# Recognising aromatic and charged surfaces on a DUF433 protein

A site that mixes aromatic rings with charged side chains poses a double problem: a binder must shield nonpolar surface from water while offering partners to any charges it covers. The target here, a DUF433 domain-containing protein from Cyanobacteriota, presents such a site to a 118-residue nanobody. All structures are predicted, and the verdicts on binding are computed from them rather than measured.

Target sequence: MKQNDDRTFPEITYVRGASGELVPVLRGTRLRVQTVVTAAQKWGFSPIQIATEYDLSEAQVNEVLAFYAAHSQEIDASIAAEQIIEAANV

Starting nanobody: EVQLVESGGGLVQAGGSLRLSCAASGFTFSKSLMGWYRQAPGKQRVVVASIGKTGGTLYPDSVKGRFTISRDNAKNTVYLQMNSLKPEDTAVYYCAKIDKFDNRADHWGQGTQVTVSS

Numbering is sequential along each chain and follows no antibody scheme. Each mutant is made from and compared with the baseline, the best design so far.

## CDR2 and the surface around target F45

The first mutant carries G52F in the binder's CDR2 loop. The starting design has no reliably modelled binding mode, so the glycine's contacts are unknown. If G52F is made, the baseline is predicted to be far outperformed. The new ring rests against target W43, F45 and E53, probably supplying a nonpolar anchor that glycine cannot. F52 is carried forward.

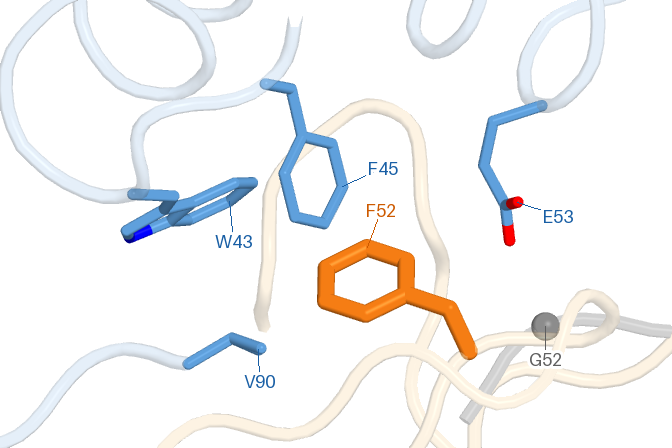
G52F, with the old residue in gray, the new side chain in orange and target W43, F45, E53 and V90 in blue. In every panel, a dashed line is a polar contact in that particular model; the text follows the consensus of the predictions, so the two can differ.

F52K exchanges that ring, seated on target W43, F45 and E53, for a flexible, positive chain. The predicted effect on target engagement is a large reduction. No dependable binding mode remains, suggesting that a charge complementary to target E53 cannot replace the ring's packing.

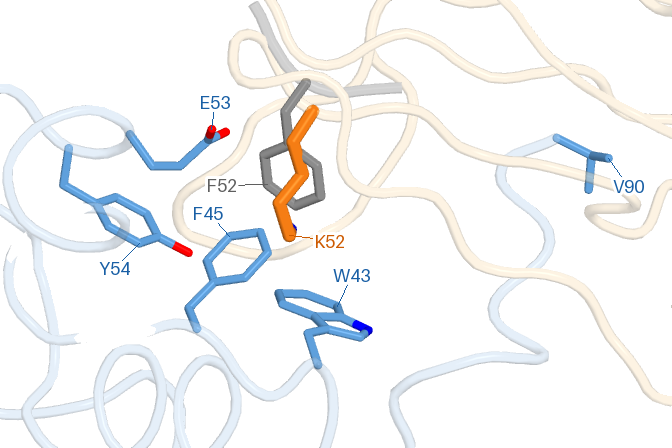
F52K beside target W43, F45, E53, Y54 and V90.

F52R puts another cation in place of the same ring. This mutant is expected to lose affinity. Arginine still lies against target W43, F45 and E53; its flat guanidinium group may imitate a ring better than lysine does, while remaining costly to bury.

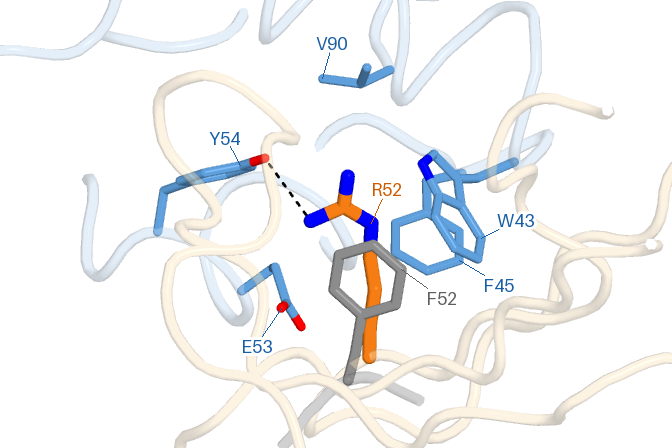
F52R among target W43, F45, E53, Y54 and V90.

G56L adds a side chain where the binder has no persistent target contact. With this substitution, the baseline is predicted to be surpassed. Leucine reaches target F45, Q49 and E53, plausibly extending the packing around binder F52. Elsewhere, binder Q44 meets target A87, binder L58 meets target F45, and the binder's D102 backbone hydrogen-bonds to target R32, although some CDR3 contact with target Y54 is lost. L56 joins the baseline.

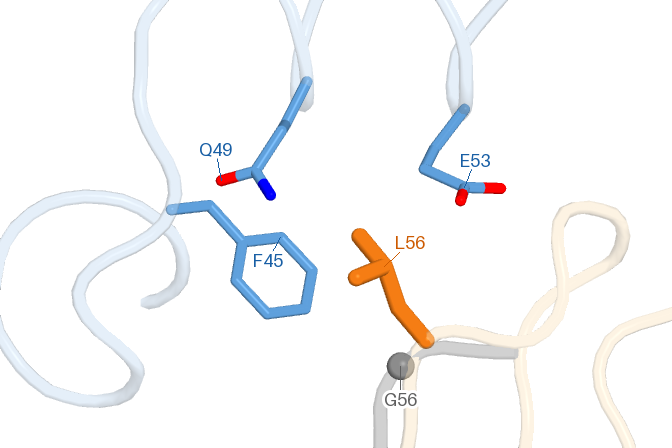
G56L with target F45, Q49 and E53.

K53F and T54N come together. Binder K53 forms a salt bridge with target D55 and hydrogen-bonds to the target's T52 backbone, and both old residues touch and hydrogen-bond to target E53. Modelled engagement falls far below the baseline. Binder F53 retains only packing against target E53, and binder N54 merely grazes target Q49 and E53. The lost polar network is the likely cause, despite a new salt bridge from binder K100 to target E53, but neither substitution can be blamed alone.

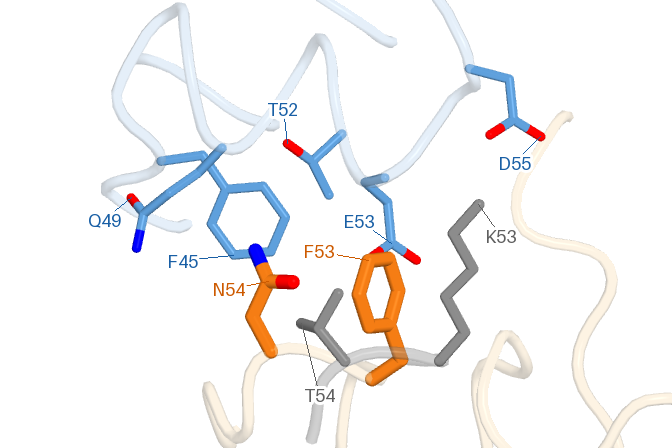
K53F and T54N near target F45, Q49, T52, E53 and D55.

The next mutant pairs L58T, at a CDR2 residue touching target W43 and F45, with D106Y, at a CDR3 residue lacking lasting target contact. It is predicted to gain affinity. Threonine keeps both aromatic neighbours, while tyrosine finds no steady partner. Binder F52 now also touches target Y54 and binder D102 leans on target R32, while binder N103 loosens from target W43. The smaller residue at 58 may let the loops settle differently, but the contacts do not reveal which substitution matters. Both are kept.

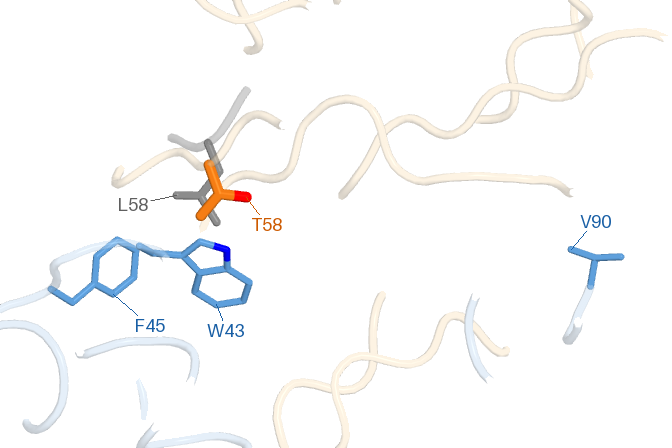
L58T with target W43, F45 and V90.

## CDR3 near target R32, and the adjoining aromatic patch

D102Q removes the charge from a binder residue that lies against target R32 and hydrogen-bonds to it through the backbone. If it is made, the baseline is predicted to be matched. Glutamine preserves these contacts and adds a hydrogen bond to the target's R30 backbone. The negative charge appears dispensable, but without a clear gain D102 stays.

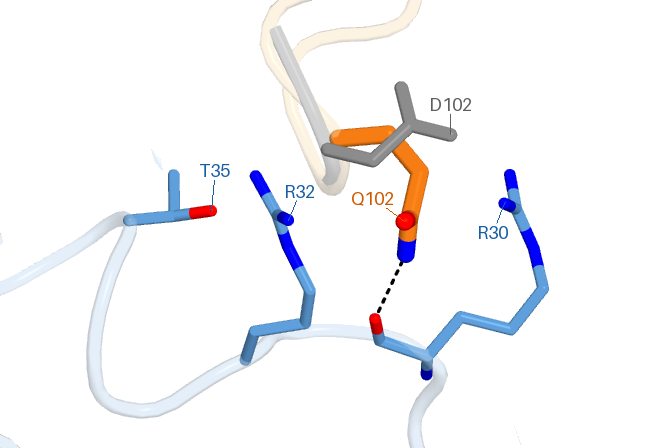
D102Q beside target R30, R32 and T35.

F52Y adds a hydroxyl to the binder ring that now contacts target W43, F45, E53 and Y54. Computed engagement is comparable to the baseline. Tyrosine holds only target F45 and E53, so an aromatic ring may matter more than its exact set of neighbours. F52 remains.

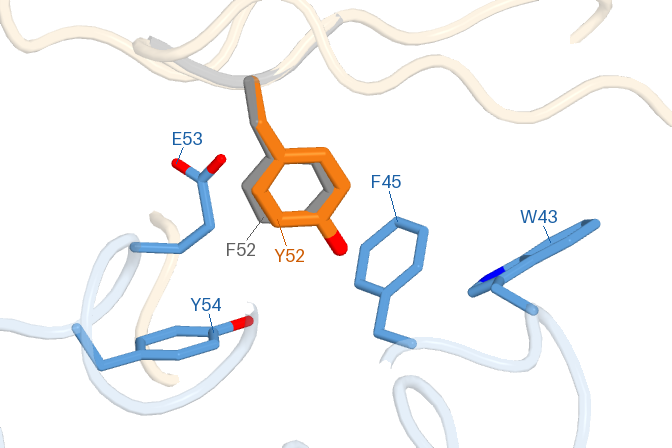
F52Y among target W43, F45, E53 and Y54.

F101D replaces a CDR3 residue that rests on target R30 and L31 and whose backbone hydrogen-bonds to target R32 and T35. The mutant is expected to keep about the baseline's affinity. Aspartate retains these partners, which suggests that the main chain does much of the work here. Salt bridges from binder D99 and K100 disappear without an evident net penalty. The baseline is unchanged.

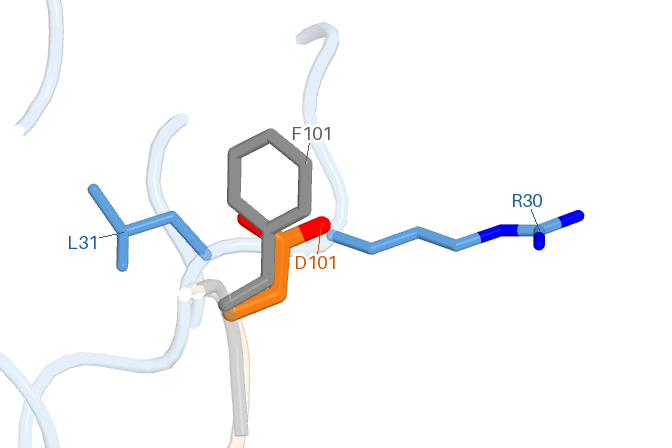
F101D next to target R30 and L31.

## The rim near the target's C-terminus

N103A trims a binder side chain that only brushes target R32, T35, T38, W43, Y54 and E86. If it is made, the baseline is predicted to remain the better binder. Alanine touches target V90, and binder F52 loses contact with target W43. Asparagine may help position the neighbouring loop despite its faint contacts.

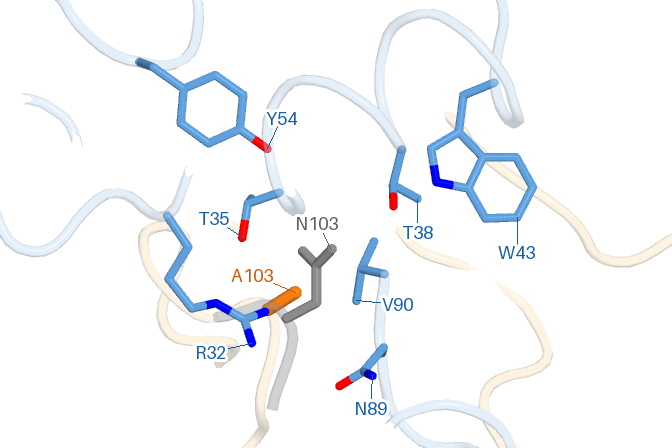
N103A amid target R32, T35, T38, W43, Y54, N89 and V90.

R104L makes a binder residue that grazes target N89 nonpolar. The predicted effect is reduced engagement. Leucine makes only glancing contact with target E86, so direct contacts explain little. Longer-range attraction between arginine and the target's acidic residues is one possibility.

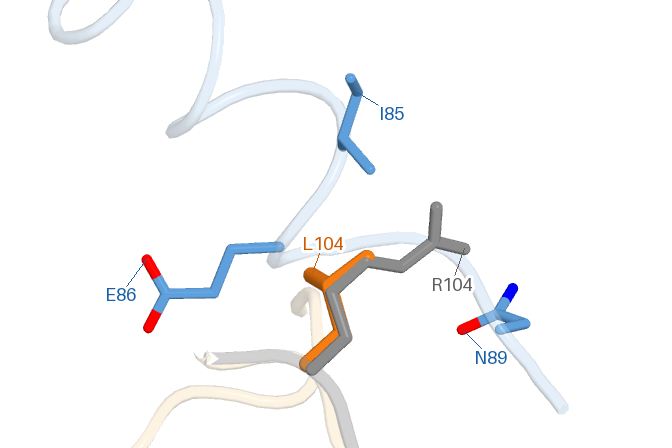
R104L near target I85, E86 and N89.

T54S and R104A shorten both the binder threonine that touches and hydrogen-bonds to target E53 and the arginine near target N89. This mutant is predicted to lose affinity. Serine keeps the hydrogen bond but not the packing, and alanine has no persistent contact. The result fits a role for the arginine, though the missing threonine methyl could also contribute.

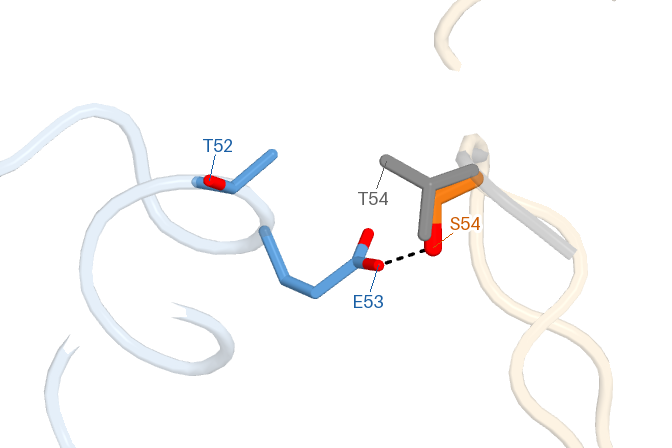
T54S beside target T52 and E53.

## Across the aromatic patch and its charged border

F52N and D102E alter the binder's ring on the aromatic patch and its aspartate against target R32. With both in place, the baseline is predicted to be by far the better binder. The mutant cannot be reliably placed on the target. Given the earlier results at each position, loss of the ring is the likelier cause, although this pair does not isolate it.

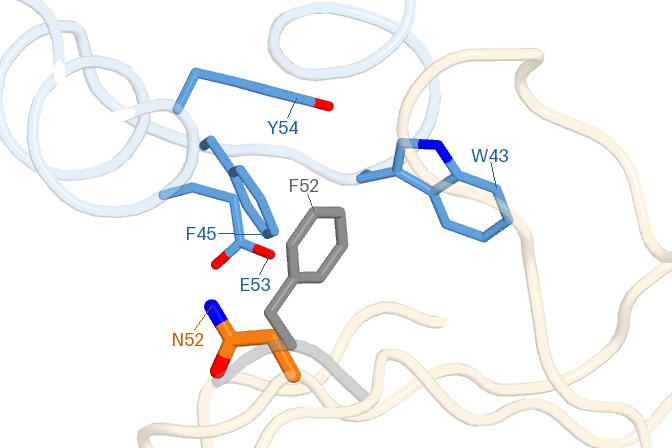
F52N with target W43, F45, E53 and Y54.

D99F and K100D change adjacent CDR3 charges. Binder D99 forms a salt bridge with target R30; binder K100 forms one with target D55, touches target Y54 and hydrogen-bonds to the target's E53 backbone. Predicted engagement drops sharply. The nanobody shifts, leaving its F99 against target R30 and its D100 scarcely reaching target Y54. Binder D102 gains a salt bridge to target R32, but backbone hydrogen bonds from binder F101 and D102 are lost. Broken charge pairing probably drives the decline, with each substitution's share unresolved.

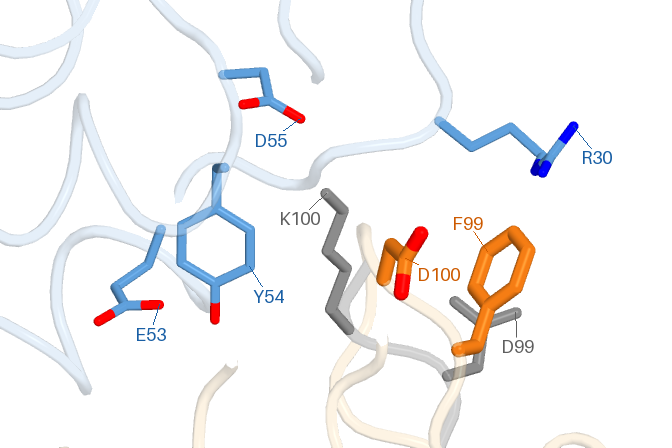
D99F and K100D among target R30, E53, Y54 and D55.

F52L substitutes a branched aliphatic chain for the ring touching target W43, F45, E53 and Y54. The mutant is expected to lose affinity. Leucine reaches only target F45 and E53. Tyrosine has those same partners without a penalty, so the size or flatness of a ring seems to count beyond hydrophobicity.

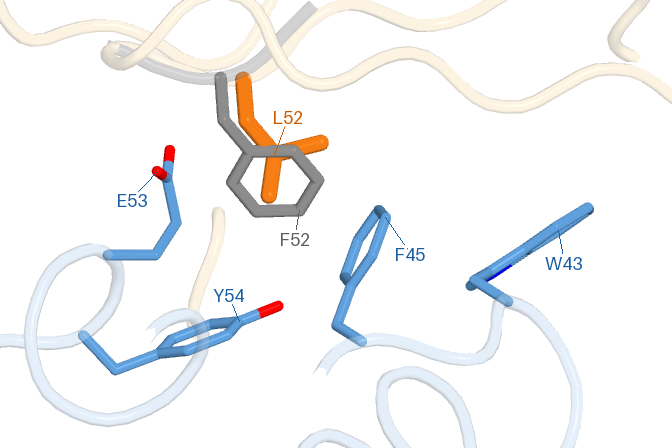
F52L beside target W43, F45, E53 and Y54.

T57Q lengthens a CDR2 residue that just skims target F45. If it is made, the baseline is predicted to be roughly equalled. Glutamine finds no lasting partner, consistent with a peripheral position, and T57 stays.

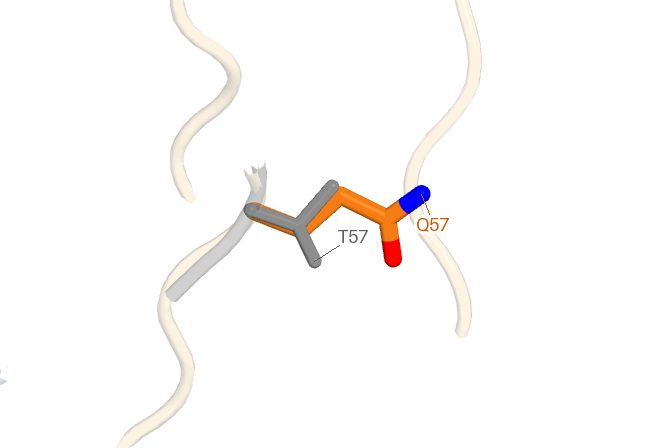
T57Q, with no target residue close enough to be drawn.

T58V swaps a hydroxyl for a methyl in the binder residue lying on target W43 and F45. Modelled engagement is similar to the baseline. Valine keeps both contacts, implying that the hydroxyl is not essential. T58 is retained.

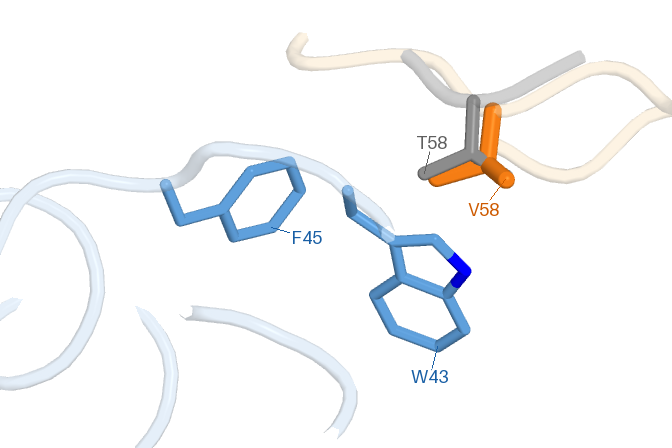
T58V against target W43 and F45.

## The whole interface

The best design overall carries G52F, G56L, L58T and D106Y. It has a well-defined modelled interface and is predicted to bind far better than the start.

Final sequence: EVQLVESGGGLVQAGGSLRLSCAASGFTFSKSLMGWYRQAPGKQRVVVASIFKTGLTTYPDSVKGRFTISRDNAKNTVYLQMNSLKPEDTAVYYCAKIDKFDNRAYHWGQGTQVTVSS

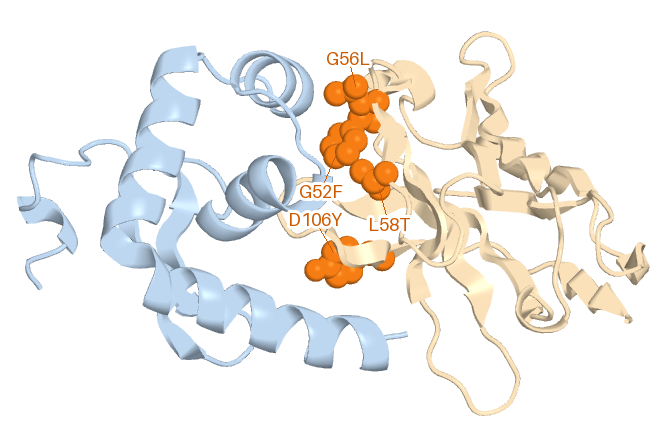
The final complex, with the target pale blue, the binder pale orange and side chains that differ from the start as orange spheres.

The predictions favor a binder that covers the target's aromatic patch around W43 and F45 with CDR2: phenylalanine or tyrosine at 52, leucine rather than glycine at 56, and a compact threonine or valine at 58. At 52, leucine and arginine fall short, and glycine and lysine fall much further.

Around that patch, they favor keeping complementary polar groups: binder K53 and K100 toward target D55, binder T54 toward target E53, and binder D99 toward target R30, although this evidence comes from paired substitutions. Binder positions 101 and 102 hydrogen-bond through their backbones and tolerate the single substitutions tried, as does peripheral position 57. Framework residues Q44 and R45 of the binder touch the target's C-terminal end but remain untested.

The predictions argue against removing the ring at 52, disrupting the polar border, or replacing binder N103 and R104 with nonpolar residues merely because their contacts look slight.